The target is a DUF1320 domain-containing protein from the archaeal group Candidatus Bathyarchaeota. Its binding site combines a face built from several helices with an extended strand near the C-terminus.

Target sequence: MGYASLEMVKERLGLDPSDTSRDEVLQAKIASADAFIDNLLKPYVEVPLANPPQMVRDASADLAAALFEEDRLAGGGGSQDKIHVWRRRALEALEAYIRETFGGYYTSTESLKGGGVG

The starting design is an 88-residue minibinder: SKEKLILRGFPSKKDILLVLISDEEGDLLFSAHLDLKDNNFGGIVLSPAPITDLYGNERPAYFIFDEKTGEVKMISKEEFEKLFKELQ

All structures and outcomes here are computed by a structure prediction model, and binding has not been measured. Each design is made from the best one so far, the incumbent, and compared with it. Substitutions are always in the binder.

What happens with p.Phe30Tyr and p.Ile51Val together? Phe30, in the binder's third strand, only grazes target Phe36, and Ile51, in the fourth, has no steady target contact. The pair is expected to help, and this design becomes the incumbent. Both new residues lie against Val117 in the target's tail. The added hydroxyl and the smaller aliphatic side chain may give that tail a place to settle, though neither substitution can be credited alone.

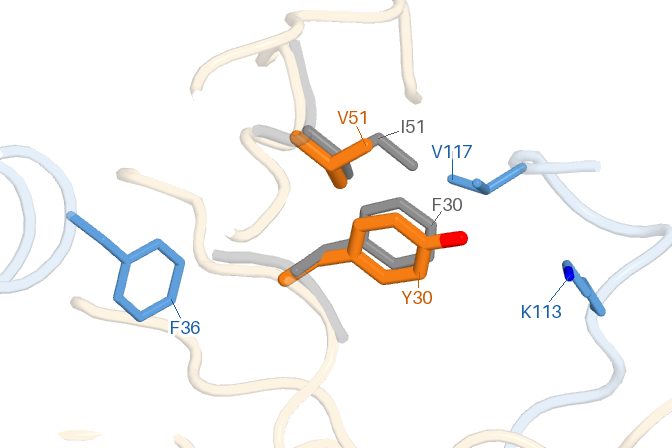
Substitutions p.Phe30Tyr and p.Ile51Val, with old side chains in gray, new ones in orange, and target Phe36, Lys113 and Val117 in blue. These views use one predicted model apiece and draw its polar contacts as dashes; the discussion ignores those that don't recur across predictions.

How does p.Pro11Lys fare? Pro11, at the end of the binder's first strand, rests against target Tyr105. Predicted affinity increases greatly, and the substitution is carried forward in a new incumbent. Lys11 keeps that contact and adds a backbone-to-backbone hydrogen bond with Tyr105. Binder Ser12 gains hydrogen bonds to target Tyr44 and Phe102, while binder Phe10 loses its bond to Tyr44. Proline has no amide hydrogen to donate, so the likely benefit is longer pairing between binder and target strands, which may owe little to lysine's charge.

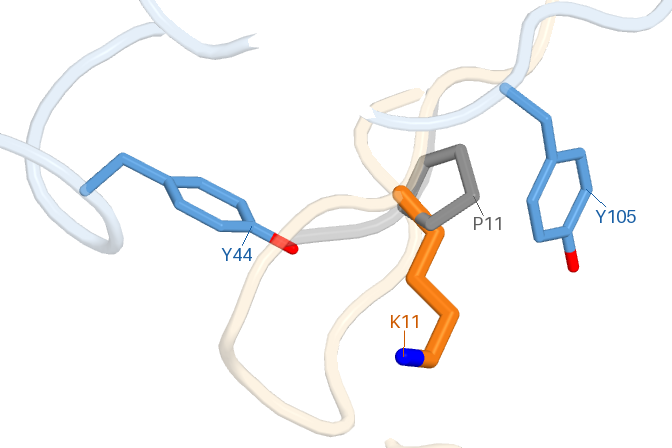
Substitution p.Pro11Lys with target Tyr44 and Tyr105.

What follows from combining p.Arg8Asp and p.Gly9Leu in the first strand? Arg8 forms a salt bridge with target Glu95 and lies against target Leu91 and Tyr106, while Gly9 hydrogen-bonds through its backbone to target Thr107. The calculation strongly disfavors this design. Asp8 finds a hydrogen bond to target Ser108 but puts a negative charge beside Glu95. Leu9 keeps the backbone pairing, while binder Ser12 loses its hydrogen bonds to target Tyr44 and Phe102. Trading attraction for repulsion is a plausible cause, although the bulky leucine may contribute.

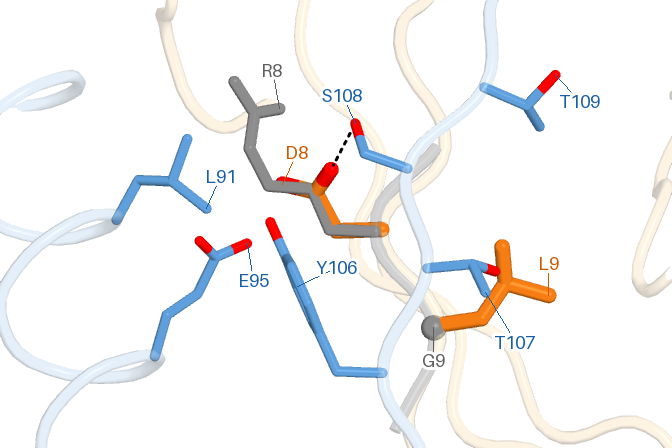
Substitutions p.Arg8Asp and p.Gly9Leu with target Leu91, Glu95, Tyr106, Thr107 and Ser108.

What about p.Arg8Pro with p.Leu54Ile? Arg8 supplies the salt bridge to target Glu95, and Leu54, in a binder loop, nestles among target Phe36, Leu63 and Arg87. The combination is predicted to be highly deleterious. Pro8 retains only the contact with target Tyr106, Ile54 retains only Phe36, and binder Ser12 again loses its hydrogen bonds. Proline removes the charge and suits strands poorly, while isoleucine branches closer to the backbone than leucine and may fill the site less well. Either could account for the loss.

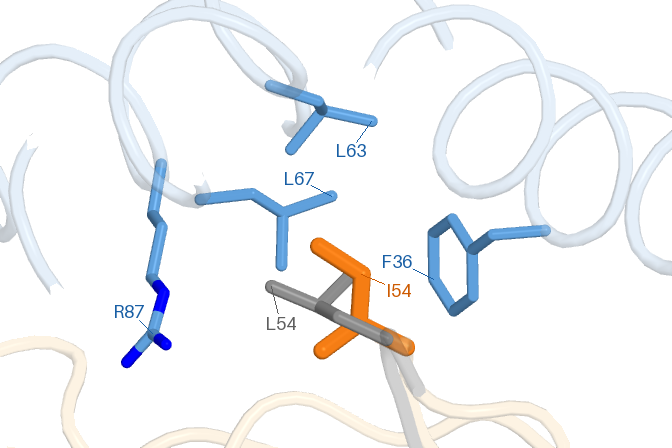
Substitution p.Leu54Ile with target Phe36, Leu63, Leu67 and Arg87.

What does p.Lys4Thr do? Lys4 begins the first strand and forms a salt bridge with target Glu110. Predicted affinity hardly moves, and the incumbent stays. Thr4 only brushes target Glu110, Ser111 and Leu112, and the salt bridge between binder Asp27 and target Arg88 also disappears. Neither ion pair seems to contribute much, as is common where water competes for charged groups.

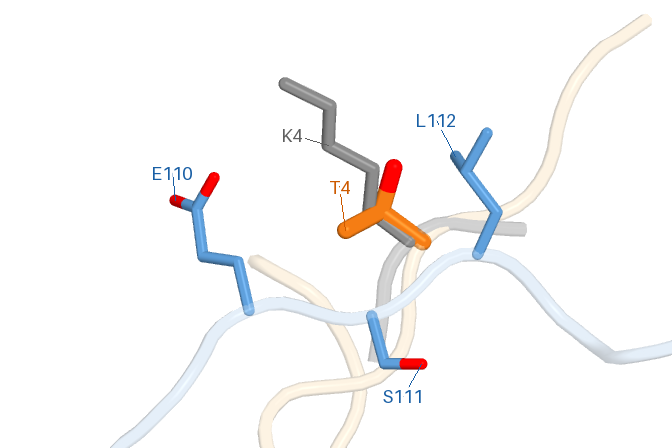
Substitution p.Lys4Thr beside target Glu110, Ser111 and Leu112.

How do p.Gly9Ala and p.Asp27Glu behave together? Gly9 pairs with target Thr107. Asp27, in a binder loop, hydrogen-bonds to target His84, leans on Arg87 and forms a salt bridge with Arg88. The design is predicted to be neutral and is not kept. Ala9 preserves the backbone pairing, and Glu27 reproduces the aspartate's contacts. There appears to be room for a methyl group in the strand and a longer acid beside the target's basic patch.

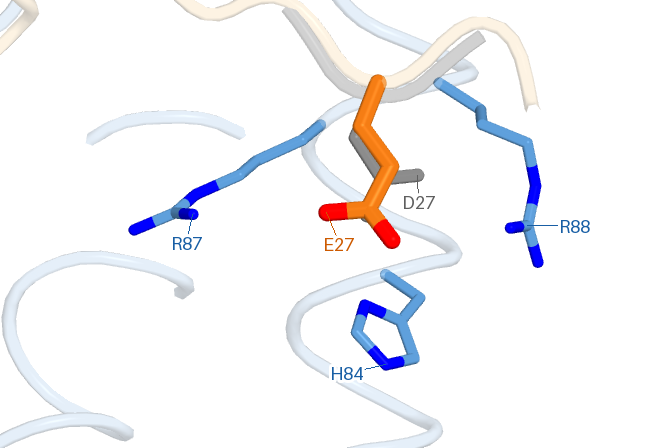
Substitution p.Asp27Glu with target His84, Arg87 and Arg88.

What is the effect of p.Leu7Tyr? Leu7, in the first strand, shares a backbone hydrogen bond with target Thr109. The calculation has no clear preference, so leucine remains. Tyr7 makes only glancing contact with target Ser108, Thr109 and Val117. Elsewhere, contacts are both lost and gained, including a new hydrogen bond from binder Thr52 to target Asn39, and these shifts may offset one another.

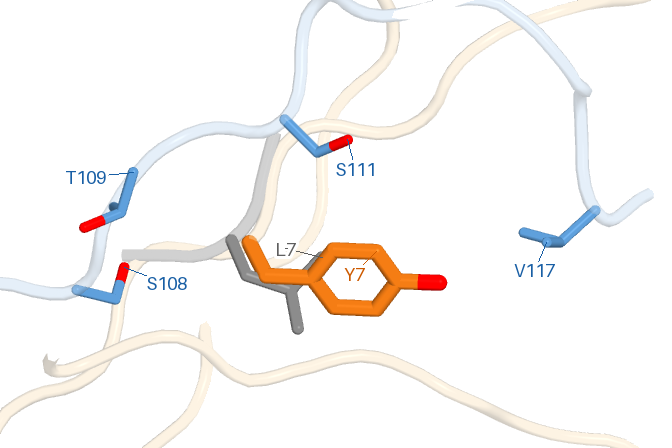
Substitution p.Leu7Tyr near target Ser108, Thr109, Ser111 and Val117.

What if p.Lys4Thr and p.Gly9Ala are combined? In the incumbent, Lys4 pairs its charge with target Glu110 and Gly9 pairs its backbone with target Thr107. The combination is expected neither to help nor to hurt, and is set aside. Thr4 gives up the salt bridge while Ala9 holds the backbone pairing, consistent with how each behaves in the earlier designs.

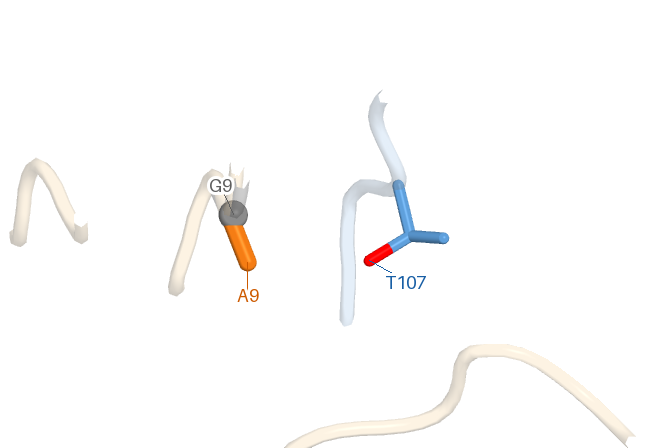
Substitution p.Gly9Ala with target Thr107.

How does a design with p.Phe10Ala and p.Lys13Trp compare? Phe10, in the first strand, sits against target Ile98, Arg99 and the stretch from Phe102 to Tyr105. Lys13, in the following loop, scarcely reaches target Tyr44. Predicted affinity is about the same, leaving the incumbent in place. Ala10 loses most of the ring's contacts, while Trp13 settles against Tyr44. The new aromatic contact might compensate for the old, or Phe10 may matter less than its contacts suggest; this pair cannot separate the two explanations.

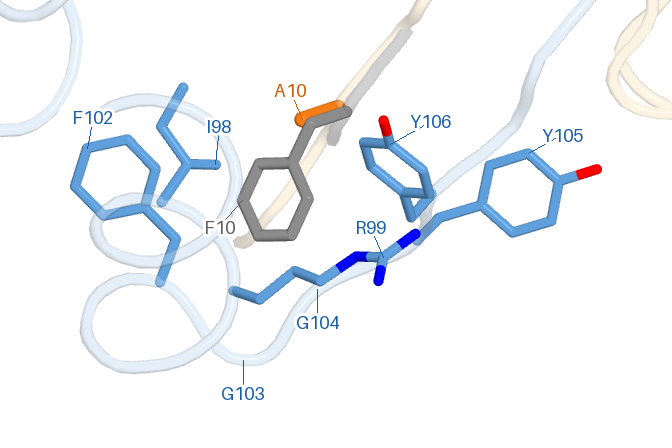
Substitution p.Phe10Ala with target Ile98, Arg99 and Phe102 through Tyr106.

What comes of the charge reversal p.Glu3Lys? Glu3, just before the first strand, lies against target Lys113 and shares a backbone hydrogen bond with it. The reversal is predicted to be neutral and is not adopted. Lys3 keeps only faint contact with Lys113, while binder Asp27 gains a salt bridge to target Arg87. This end of the strand pairing may fray at little cost.

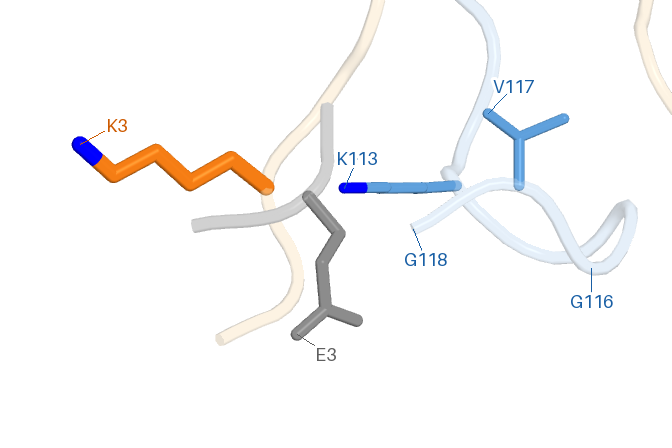
Substitution p.Glu3Lys near target Lys113, Gly116, Val117 and Gly118.

And the opposite reversal, p.Lys14Glu? Lys14, in a binder loop, hydrogen-bonds to the backbone of target Pro43, and both rests on target Tyr44 and bonds to it through its own backbone. The calculation neither favors nor disfavors the design, so lysine stays. Glu14 remains against Tyr44 without either hydrogen bond, suggesting that those bonds and the sign of the charge matter little here.

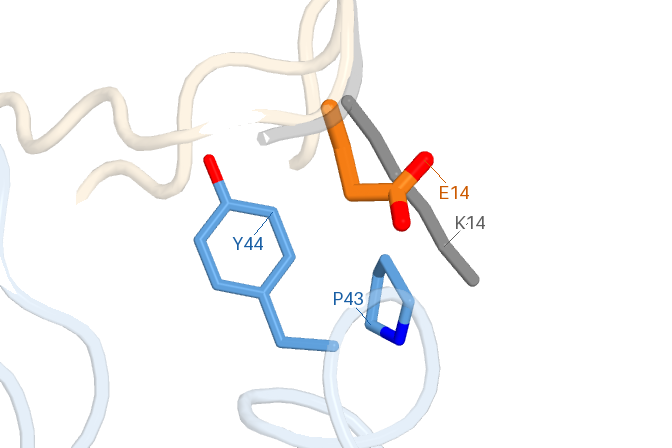
Substitution p.Lys14Glu beside target Pro43 and Tyr44.

What do the loop substitutions p.Lys13Arg and p.Ser76Thr bring? Lys13 skims target Tyr44, and Ser76 skims target Gly114. Predicted affinity is essentially unchanged, and neither is carried forward. Arg13 stays at the margin of Tyr44, and Thr76 meets target Gly115. Both preserve the original chemistry at the interface's edge, which probably explains the lack of effect.

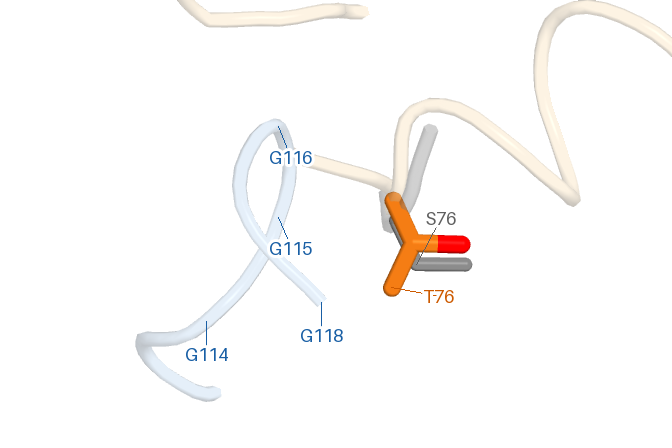
Substitution p.Ser76Thr with target Gly114, Gly115, Gly116 and Gly118.

How does the first strand respond to p.Leu5Val? Leu5 pairs its backbone with target Ser111 and touches target Lys113. The design comes out level with the incumbent in the calculation and does not replace it. Val5 makes backbone hydrogen bonds with target Glu110 and Ser111, and rests on Ser111 instead of Lys113. Valine suits strands, and preserving the pairing may be all this position requires.

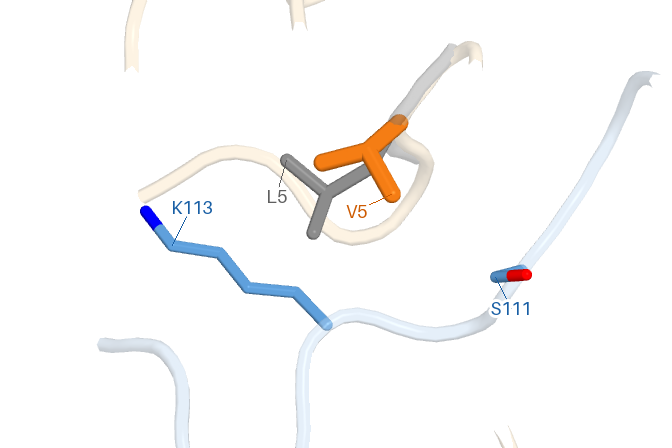
Substitution p.Leu5Val with target Ser111 and Lys113.

What happens with p.Gly26Lys? Gly26, in a binder loop, has only slight contact with target Arg87, Arg88 and Leu91. Predicted affinity decreases sharply, and glycine is retained. Lys26 presses against Arg88, binder Asp27 loses its salt bridge to that arginine, and binder Lys14 loses its backbone bond to target Tyr44. Both bonds also vanish in neutral designs, so their loss is not a sufficient explanation. More likely, a positive side chain is unwelcome beside the arginines, or the loop needs a backbone shape that glycine adopts most easily.

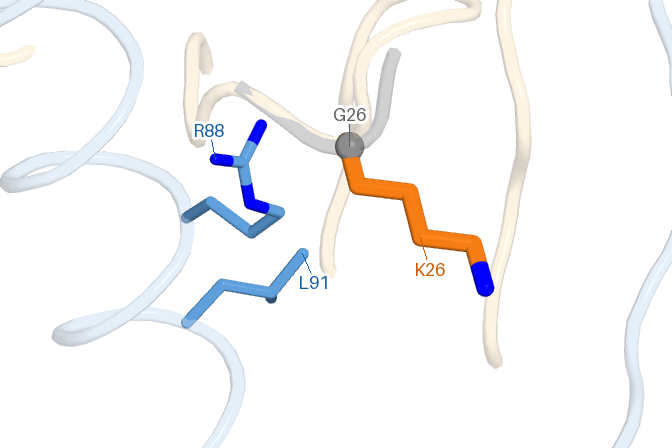
Substitution p.Gly26Lys with target Arg88 and Leu91.

How does p.Ile16Met fare? Ile16, in the second strand, lies against target Pro43 and makes a backbone hydrogen bond to target Tyr44. It is expected to make little difference, and the incumbent stands. Met16 keeps both interactions, so this spot seems to accept either a branched or a flexible nonpolar side chain.

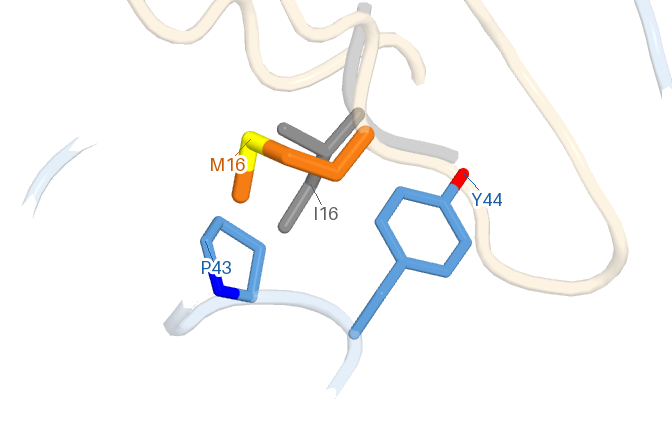
Substitution p.Ile16Met beside target Pro43 and Tyr44.

What does p.Lys73Tyr do in the sixth strand? Lys73 lightly touches target Thr109, Glu110 and Ser111. The substitution is predicted to be neutral and is left out. The tyrosine makes closer contact with Thr109, but covering this small, partly polar residue apparently adds little.

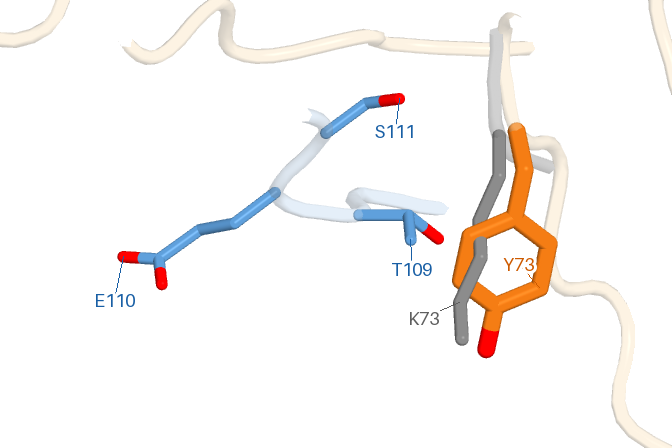
Substitution p.Lys73Tyr with target Thr109, Glu110 and Ser111.

What is the effect of p.Arg8Lys? Arg8 lies along target Leu91 and Tyr106 and forms the salt bridge with target Glu95. Predicted affinity holds roughly steady, and arginine is kept. Lys8 loses the Leu91 and Tyr106 contacts but preserves the salt bridge. Set beside the aspartate and proline designs, this suggests that positive charge is the useful feature, although each of those carries a second substitution.

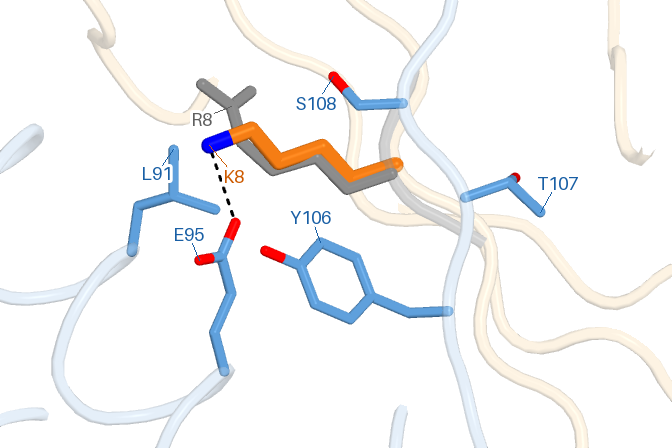
Substitution p.Arg8Lys with target Leu91, Glu95 and Tyr106 through Ser108.

The best design overall carries p.Pro11Lys, p.Phe30Tyr and p.Ile51Val. The calculation strongly favors it over the start and models its interface with confidence.

Final sequence: SKEKLILRGFKSKKDILLVLISDEEGDLLYSAHLDLKDNNFGGIVLSPAPVTDLYGNERPAYFIFDEKTGEVKMISKEEFEKLFKELQ

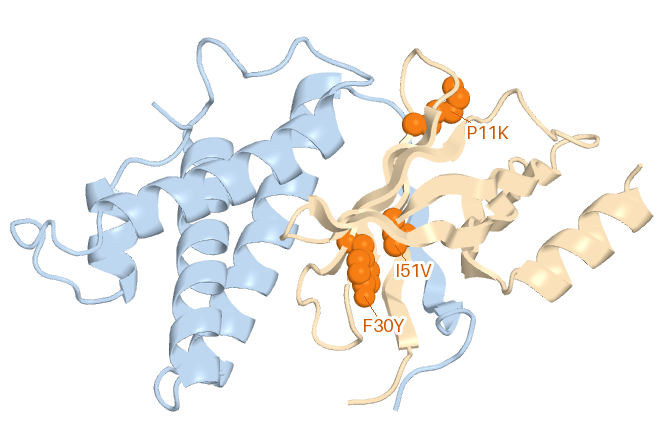
The final complex, with the target in pale blue, the binder in pale orange and side chains that differ from the start as orange spheres.

The predictions favor a binder whose first strand pairs with the target from Tyr105 to Lys113, through the backbones of binder positions 3, 5, 7, 9 and 11. The clearest predicted gain comes from a residue at position 11 that, unlike proline, can donate a backbone hydrogen bond. Binder position 8 appears to need arginine or lysine facing target Glu95, and binder Tyr30 and Val51 are favored as a pair beside target Val117.

On the helical face, the modelled interface uses binder leucines 18, 20, 28 and 54 to cover nonpolar surface that includes target Phe36, Leu40, Tyr44, Leu63 and Leu91. Binder His33 and Tyr55 add hydrogen bonds, and either acid at position 27 suits the target's basic patch, though no design tests these residues singly. Binder positions 3, 4, 13, 14, 73 and 76 tolerate the substitutions tried without predicted gain. The predictions argue against proline at position 11, lysine in place of Gly26, and aspartate or proline at position 8, at least when accompanied by Leu9 or Ile54, respectively.